Minibinder against a KaiC-like domain-containing protein: interface notes

The surface covered by this binder is an exposed strand near the start of the target, together with the loop that follows it, the beginning of the next helix, and a few side chains from neighbouring strands. The target is a KaiC-like domain-containing protein from the Asgard group, and the sequence used may be one domain of it. The binder is a minibinder of 67 residues. Everything said here about structure and binding is computed; none of it has been measured at the bench.

Target sequence: MHLNELVINTGGLYVPNWKAIFEDLKTSEQTFTVYLRYMQKDTLAKIINVRVFEVHDDYVKLENPSGFGILAYEDVLYLVIPKM

Starting binder sequence: SDEEIEEIHFEAVVRALPRLREVLAEDRSDEPYVYFEIEFESKGYPVRVEARKHKKGNILRLRVYIN

Computed backbone of the complex, before any changes:
């Protein structure tokens, strides 16, 4: 059995309060995958197995073992958070 | 496979959105959240989805169980 939590933007052009969600993920040191609102090579663009490094008003800085990246909240479509 | 799980997650999103609209349209309570469940089969696996949404927000949360 697999259990994952998905956190999904339902607001279309209105950006959800991702800041609060990423702050919770930073505090819990949770690893997750981000799906973005644009396509790359015929699939949704994604950022795999990241955790939160810094949370800012309009963007989040994410990290994995390979390095860091910056992600604007307006690009986030949904998150997948492993639970078990 | 990881690809199958990813596809199941996307299917869960696709199924949950129209159901959310129905639940919100039918809601008459003053509770801050709505809840619903969906069950389906995908890629040969039984899938159960437990959904919740704050009525005044733009975030839908799903717990997706794949057996």
């Amino acid at each position: 059995m697999h259990l994952n939590e998905l956190v999904i933007n339902t607001g279309g052009l209105y950006v959800p309060n991702w800041k609060a969600i990423f702050e919770d993920l930073k505090t819990s040191e949770q690893t997750f995958t981000v799906y973005l609102r644009y396509m790359q090579k015929d699939t949704l663009a994604k950022i795999i197995n990241v955790r939160v490094f810094e949370v800012h008003d309009d963007y989040v800085k994410l990290e994995n073992p390979s390095g860091f990246g910056i992600l604007a909240y307006e690009d986030v479509l949904y998150l997948v958070i492993p639970k078990m | 496979s990881d690809e199958e799980i990813e596809e199941i997650h996307f299917e869960a999103v696709v199924r949950a959105l129209p159901r959310l609209r129905e639940v919100l349209a039918e809601d008459r309570s003053d509770e801050p959240y709505v809840y619903f469940e969906i069950e389906f089969e995908s890629k040969g696996y039984p899938v159960r989805v437990e959904a919740r949404k704050h009525k005044k927000g733009n975030i839908l949360r799903l717990r997706v169980y794949i057996n």

In the starting model, the binder's last strand lies alongside the target strand H2 to N9. Binder residues L60, L62, V64 and I66 pair backbone to backbone with the target's I8, L6, N4 and H2, and N58 in the preceding loop does the same with T10. Binder I59 sits among the target's V7, P16, W18 and I21. The binder's first helix crosses the neighbouring strands, with E6 near the target's Y35 and K46, F10 against L44, and V13 against I8. Binder arginines R52 and R61 form salt bridges with the target's E5. Each step below tries a mutation on the incumbent, the best design so far.

The first step is E6M, on the binder's first helix. It is predicted to be strongly deleterious, and the incumbent stays. The original glutamate hydrogen-bonds to the target's Y35, lies against its ring and forms a salt bridge with K46. With methionine the model settles on no reliable placement, so the new contacts can't be read. A likely reason is that an uncharged side chain cannot replace the salt bridge to K46.

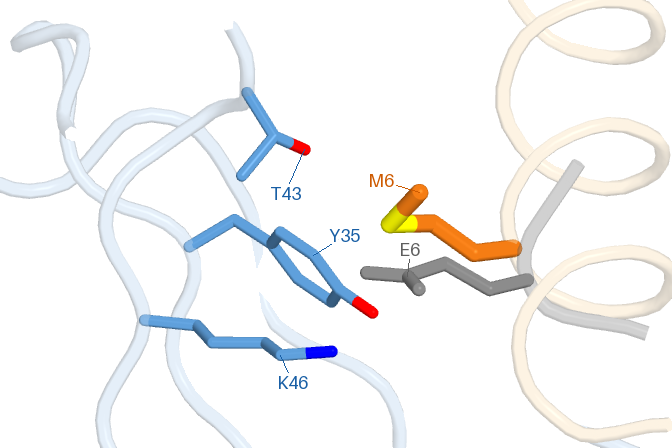
Close-up of E6M with the target's Y35, T43 and K46; the old side chain is gray, the new one orange and the target's residues blue. Only one of the repeated predictions is pictured each time, with dashes for its possible hydrogen bonds; some don't hold up in repeat predictions, and the text doesn't count them.

The next step, R61A, changes the middle of the binder's last strand. The variant scores far below the incumbent and is dropped. R61 makes a salt bridge with the target's E5, and alanine has neither the charge nor the length to do so. Losing that attraction probably contributes, though the model again gives no trustworthy pose to check.

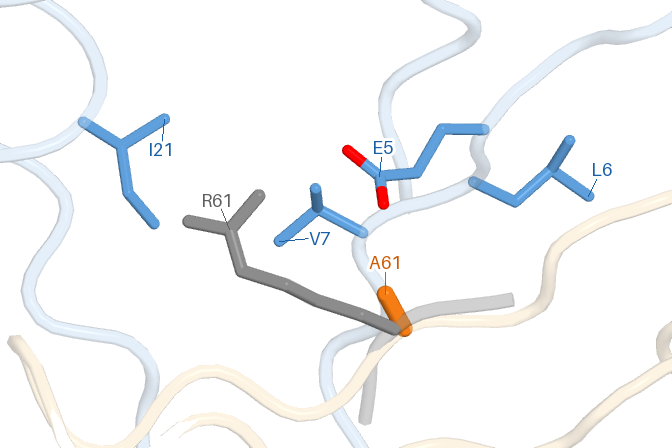
Close-up of R61A with the target's E5, L6, V7 and I21.

G57E places a negative side chain in the loop before the last strand. It brings a clear predicted gain and becomes the incumbent. Glycine 57 has no lasting contact with the target, and the new glutamate only grazes T10 and Y14. Next to it, the side chain of binder N58 now hydrogen-bonds to the backbone of the target's G11 and Y14. Those bonds may help, but the contacts do not firmly account for the gain.

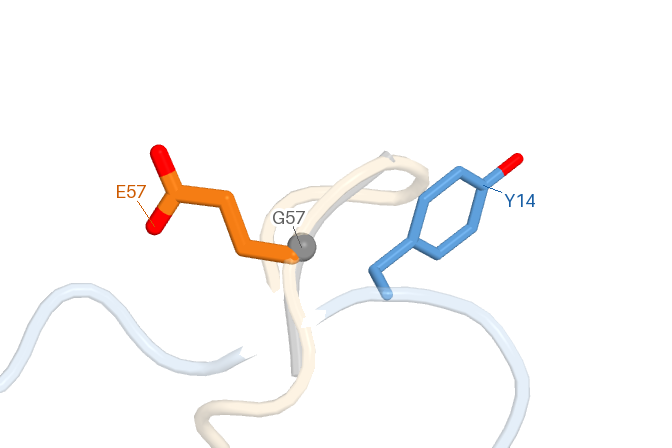
Close-up of G57E with the target's Y14.

L60Y, on the last strand, is a much poorer predicted binder, so G57E remains the incumbent. Leucine 60 pairs with the backbone of the target's I8 and rests on its side chain. Tyrosine keeps both contacts and also reaches T10, while binder F10, over on the helix, loses its contact with L44. The larger side chain may be too big for this spot, pushing the helix off its place.

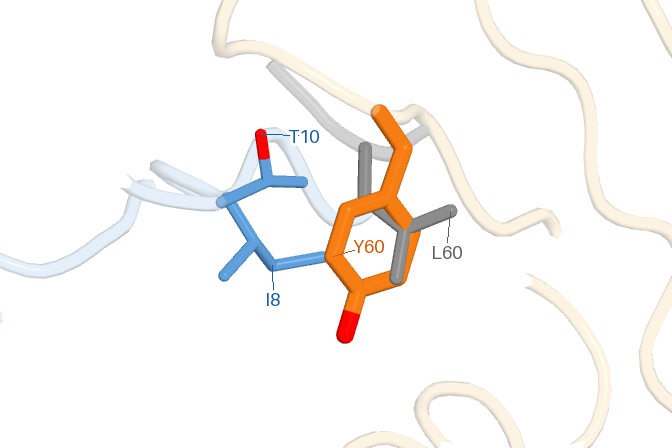
Close-up of L60Y with the target's I8 and T10.

R63K keeps the positive charge near the end of the last strand. The model still finds it less likely to bind than the incumbent, and it is not kept. Arginine 63 lies against the target's L3; lysine has only glancing contact with L3 and N4. As the charge is unchanged, the likelier loss is the surface that arginine's broader end group offers.

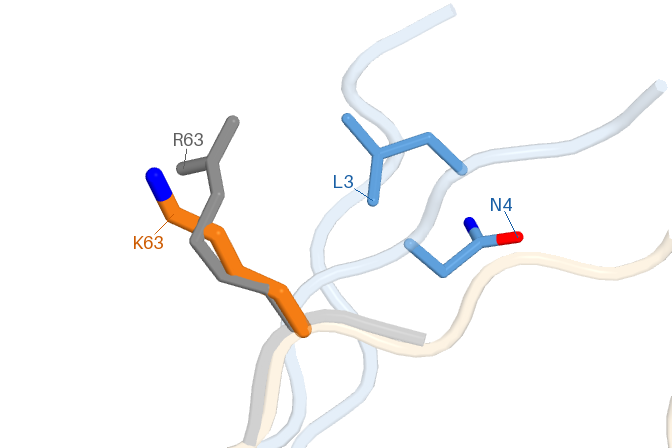
Close-up of R63K with the target's L3 and N4.

H9L swaps a polar helix residue for a greasy one. It scores clearly above the incumbent and takes its place. Histidine 9 hydrogen-bonds to the target's N4 and touches N4 and L6. Leucine gives up the hydrogen bond but keeps both neighbours and adds V80. Elsewhere, the salt bridge to the target's E5 passes from binder R52 and R61 to R63, and V64 loses its contact with L6. A nonpolar side chain plausibly suits the L6 and V80 surface better.

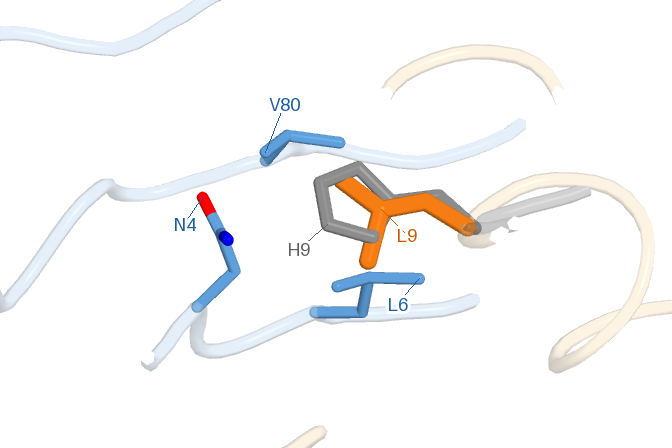
Close-up of H9L with the target's N4, L6 and V80.

K56N, in the loop before the last strand, is predicted to be neutral, and the incumbent, now carrying G57E and H9L, is unchanged. Lysine 56 leans on the target's Y14, whereas asparagine has no lasting contact there. Since losing the contact costs nothing noticeable, it probably contributes little to predicted binding.

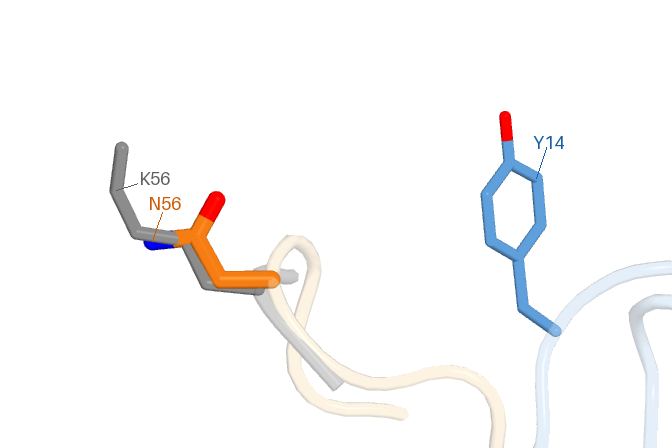
Close-up of K56N with the target's Y14.

L62F, in the centre of the last strand, causes a large predicted loss and is rejected. Leucine 62 pairs with the backbone of the target's L6 and fits against the side chains of L6 and I8. Phenylalanine keeps the pairing and the L6 contact but loses I8. The salt bridge to the target's E5 also moves from binder R63 to R61, which now touches V7. The ring is probably too bulky for the space leucine fills.

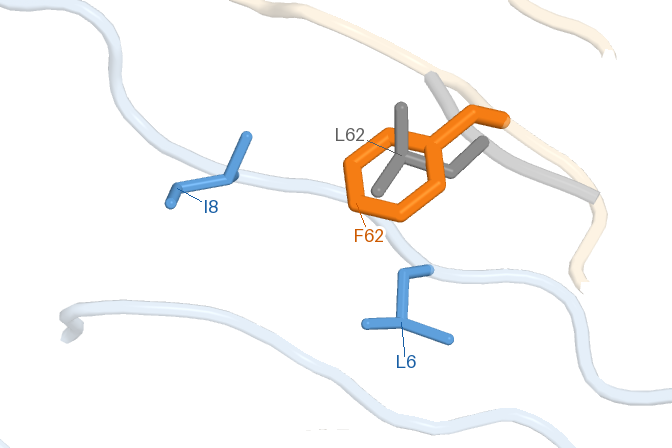
Close-up of L62F with the target's L6 and I8.

At the same position, L62R is also predicted to be highly deleterious, and the incumbent stands. Arginine would put a positive charge where leucine meets the target's L6 and I8. The model offers no dependable pose for it. The likely problem is the cost of burying a charge against nonpolar side chains.

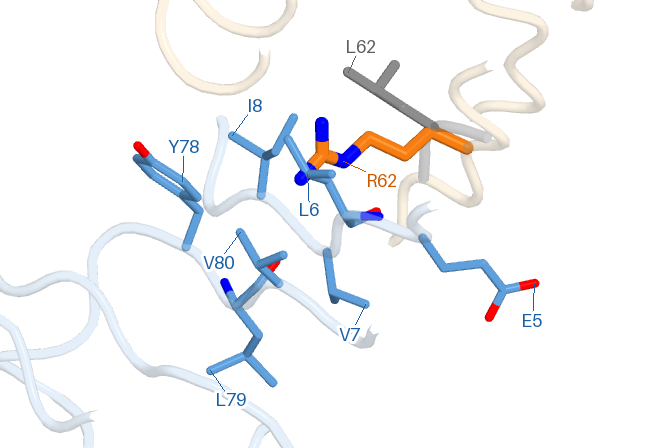
Close-up of L62R, the variant laid onto the earlier design's pose, with the target's E5, L6, V7, I8, Y78, L79 and V80.

R61L returns to position 61, where the incumbent's arginine now has only light contact with the target's L6, V7 and I21. Leucine is a poorer predicted binder here and is set aside. It still brushes L6 and V7 but not I21, and the side chain of binder N58 loses its hydrogen bond to the backbone of G11. Contacts at the site itself change little; the missing positive charge, close to the target's E5, may matter more.

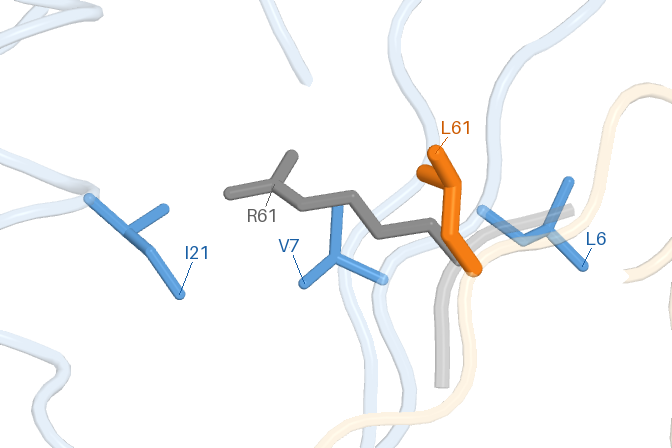
Close-up of R61L with the target's L6, V7 and I21.

E6D keeps the acid on the first helix but shortens it by one carbon. The result is a predicted loss, smaller than that of E6M, and the incumbent is retained. Aspartate still hydrogen-bonds to the target's Y35 and pairs with K46, but no longer lies against the tyrosine ring. The shorter side chain probably gives up that packing.

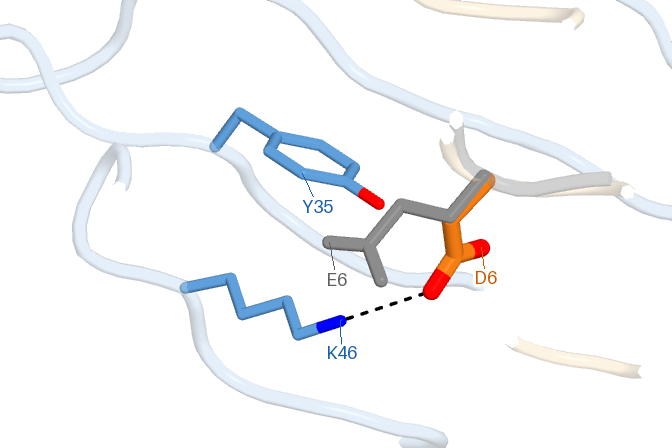
Close-up of E6D with the target's Y35 and K46.

K56R, a second change at loop position 56, scores level with the incumbent and is not carried forward. Arginine keeps the positive charge, yet it loses lysine's contact with the target's Y14 just as asparagine does. That again suggests this contact has little influence.

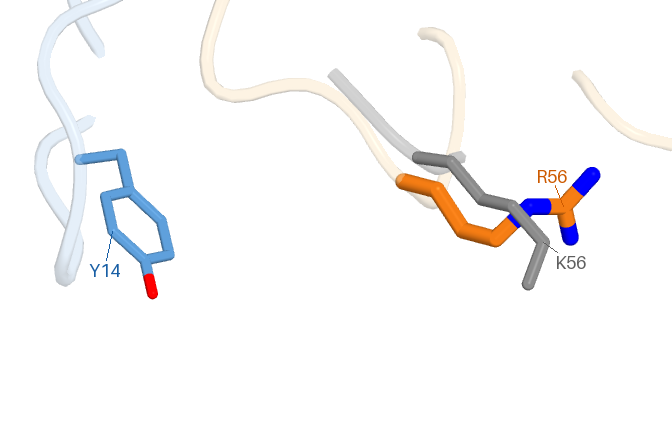
Close-up of K56R with the target's Y14.

L9M exchanges one nonpolar side chain for another on the first helix. By the model it is far less likely to bind, and leucine stays. Methionine touches the same target residues, N4, L6 and V80, so its own contacts do not explain the drop. The changes lie elsewhere: binder V13, L17 and L20 gain contacts with L6, T10 and I8 respectively, while K53 and the backbone of N58 lose theirs with T10. The binder may have settled differently around the less compact methionine.

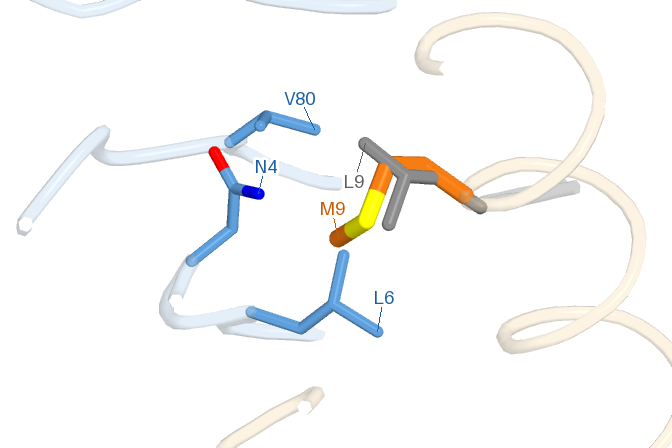
Close-up of L9M with the target's N4, L6 and V80.

N58K concerns the loop residue that leads into the last strand. It is predicted to be severely deleterious and goes no further. Asparagine 58 bonds to T10 through its backbone, reaches the backbone of G11 and Y14 with its side chain, and nestles against G11, G12, Y14 and P16. Lysine keeps only a backbone hydrogen bond to Y14. Binder L17, L20 and R21 pick up contacts with T10, but L9 loses L6, K53 loses T10 and I59 loses W18. A long, charged side chain probably does not fit so close to the target's loop.

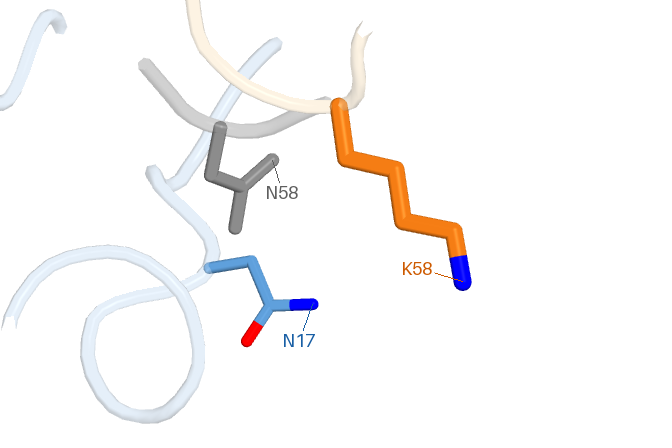
Close-up of N58K, the old binder laid onto the new pose, with the target's N17.

I5T, near the start of the first helix, makes no real difference to the prediction, and the incumbent stays. Isoleucine 5 rests on the target's H2, while the smaller, more polar threonine only skims N4. This edge of the interface seems to ask little of the side chain.

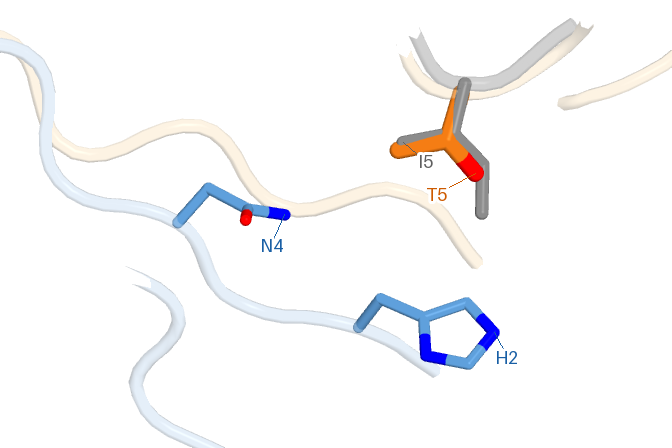
Close-up of I5T with the target's H2 and N4.

E31D, in a loop away from the interface, is likewise predicted to be neutral, and is not adopted. Neither acid has a lasting contact with the target. With the charge kept and no target residue involved, little change would be expected.

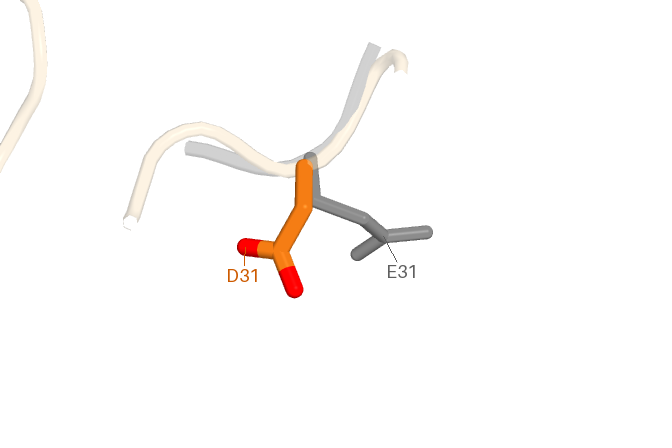
Close-up of E31D, with no target residue close enough to be drawn.

N58G removes the side chain at loop position 58 altogether. It is a better predicted binder and becomes the incumbent. Glycine loses the side-chain hydrogen bonds to the backbone of G11 and Y14 and the packing around them, but its own backbone bonds to T10 remain. Binder L17 also gains contact with T10. Having no side chain to fit beside the target's loop may be worth more than the contacts given up.

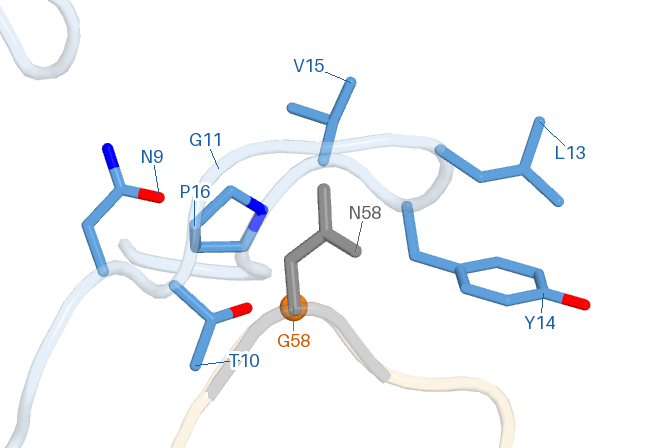
Close-up of N58G with the target's N9, T10, G11, L13, Y14, V15 and P16.

The best design overall therefore carries G57E + H9L + N58G, and it is predicted to bind far better than the starting design.

Best binder sequence: SDEEIEEILFEAVVRALPRLREVLAEDRSDEPYVYFEIEFESKGYPVRVEARKHKKEGILRLRVYIN

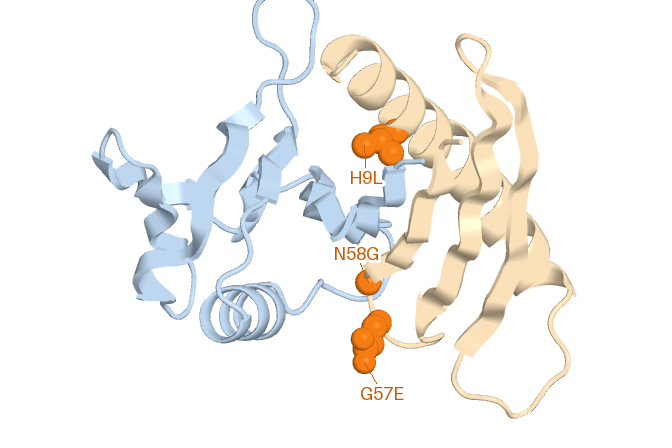
The whole final complex, with the target pale blue, the binder pale orange and the side chains that differ from the start shown as orange spheres.

What this target wants, as far as the predictions favor anything, is a strand laid along H2 to N9 and a helix crossing beside it. On the strand, binder positions 60 and 62 favor leucine against the target's I8 and L6: tyrosine at 60, and phenylalanine or arginine at 62, all fare much worse. Position 61 favors arginine over alanine or leucine, and position 63 favors arginine over lysine; a positive charge near the target's E5 fits both, though the salt bridge shifts between arginines from model to model. On the helix, position 6 needs an acid for K46, with glutamate's length preferred for Y35. Position 9 favors leucine over histidine and methionine, so being nonpolar is not enough there. In the loop, position 58 does best with glycine and badly with lysine, as long as the backbone bonds to T10 survive. Glutamate at 57 helps for reasons the contacts leave unclear. Positions 5, 31 and 56 tolerate the changes tried. The things to avoid are bulk or charge at the leucine positions, loss of the acid at 6, and a long side chain at 58.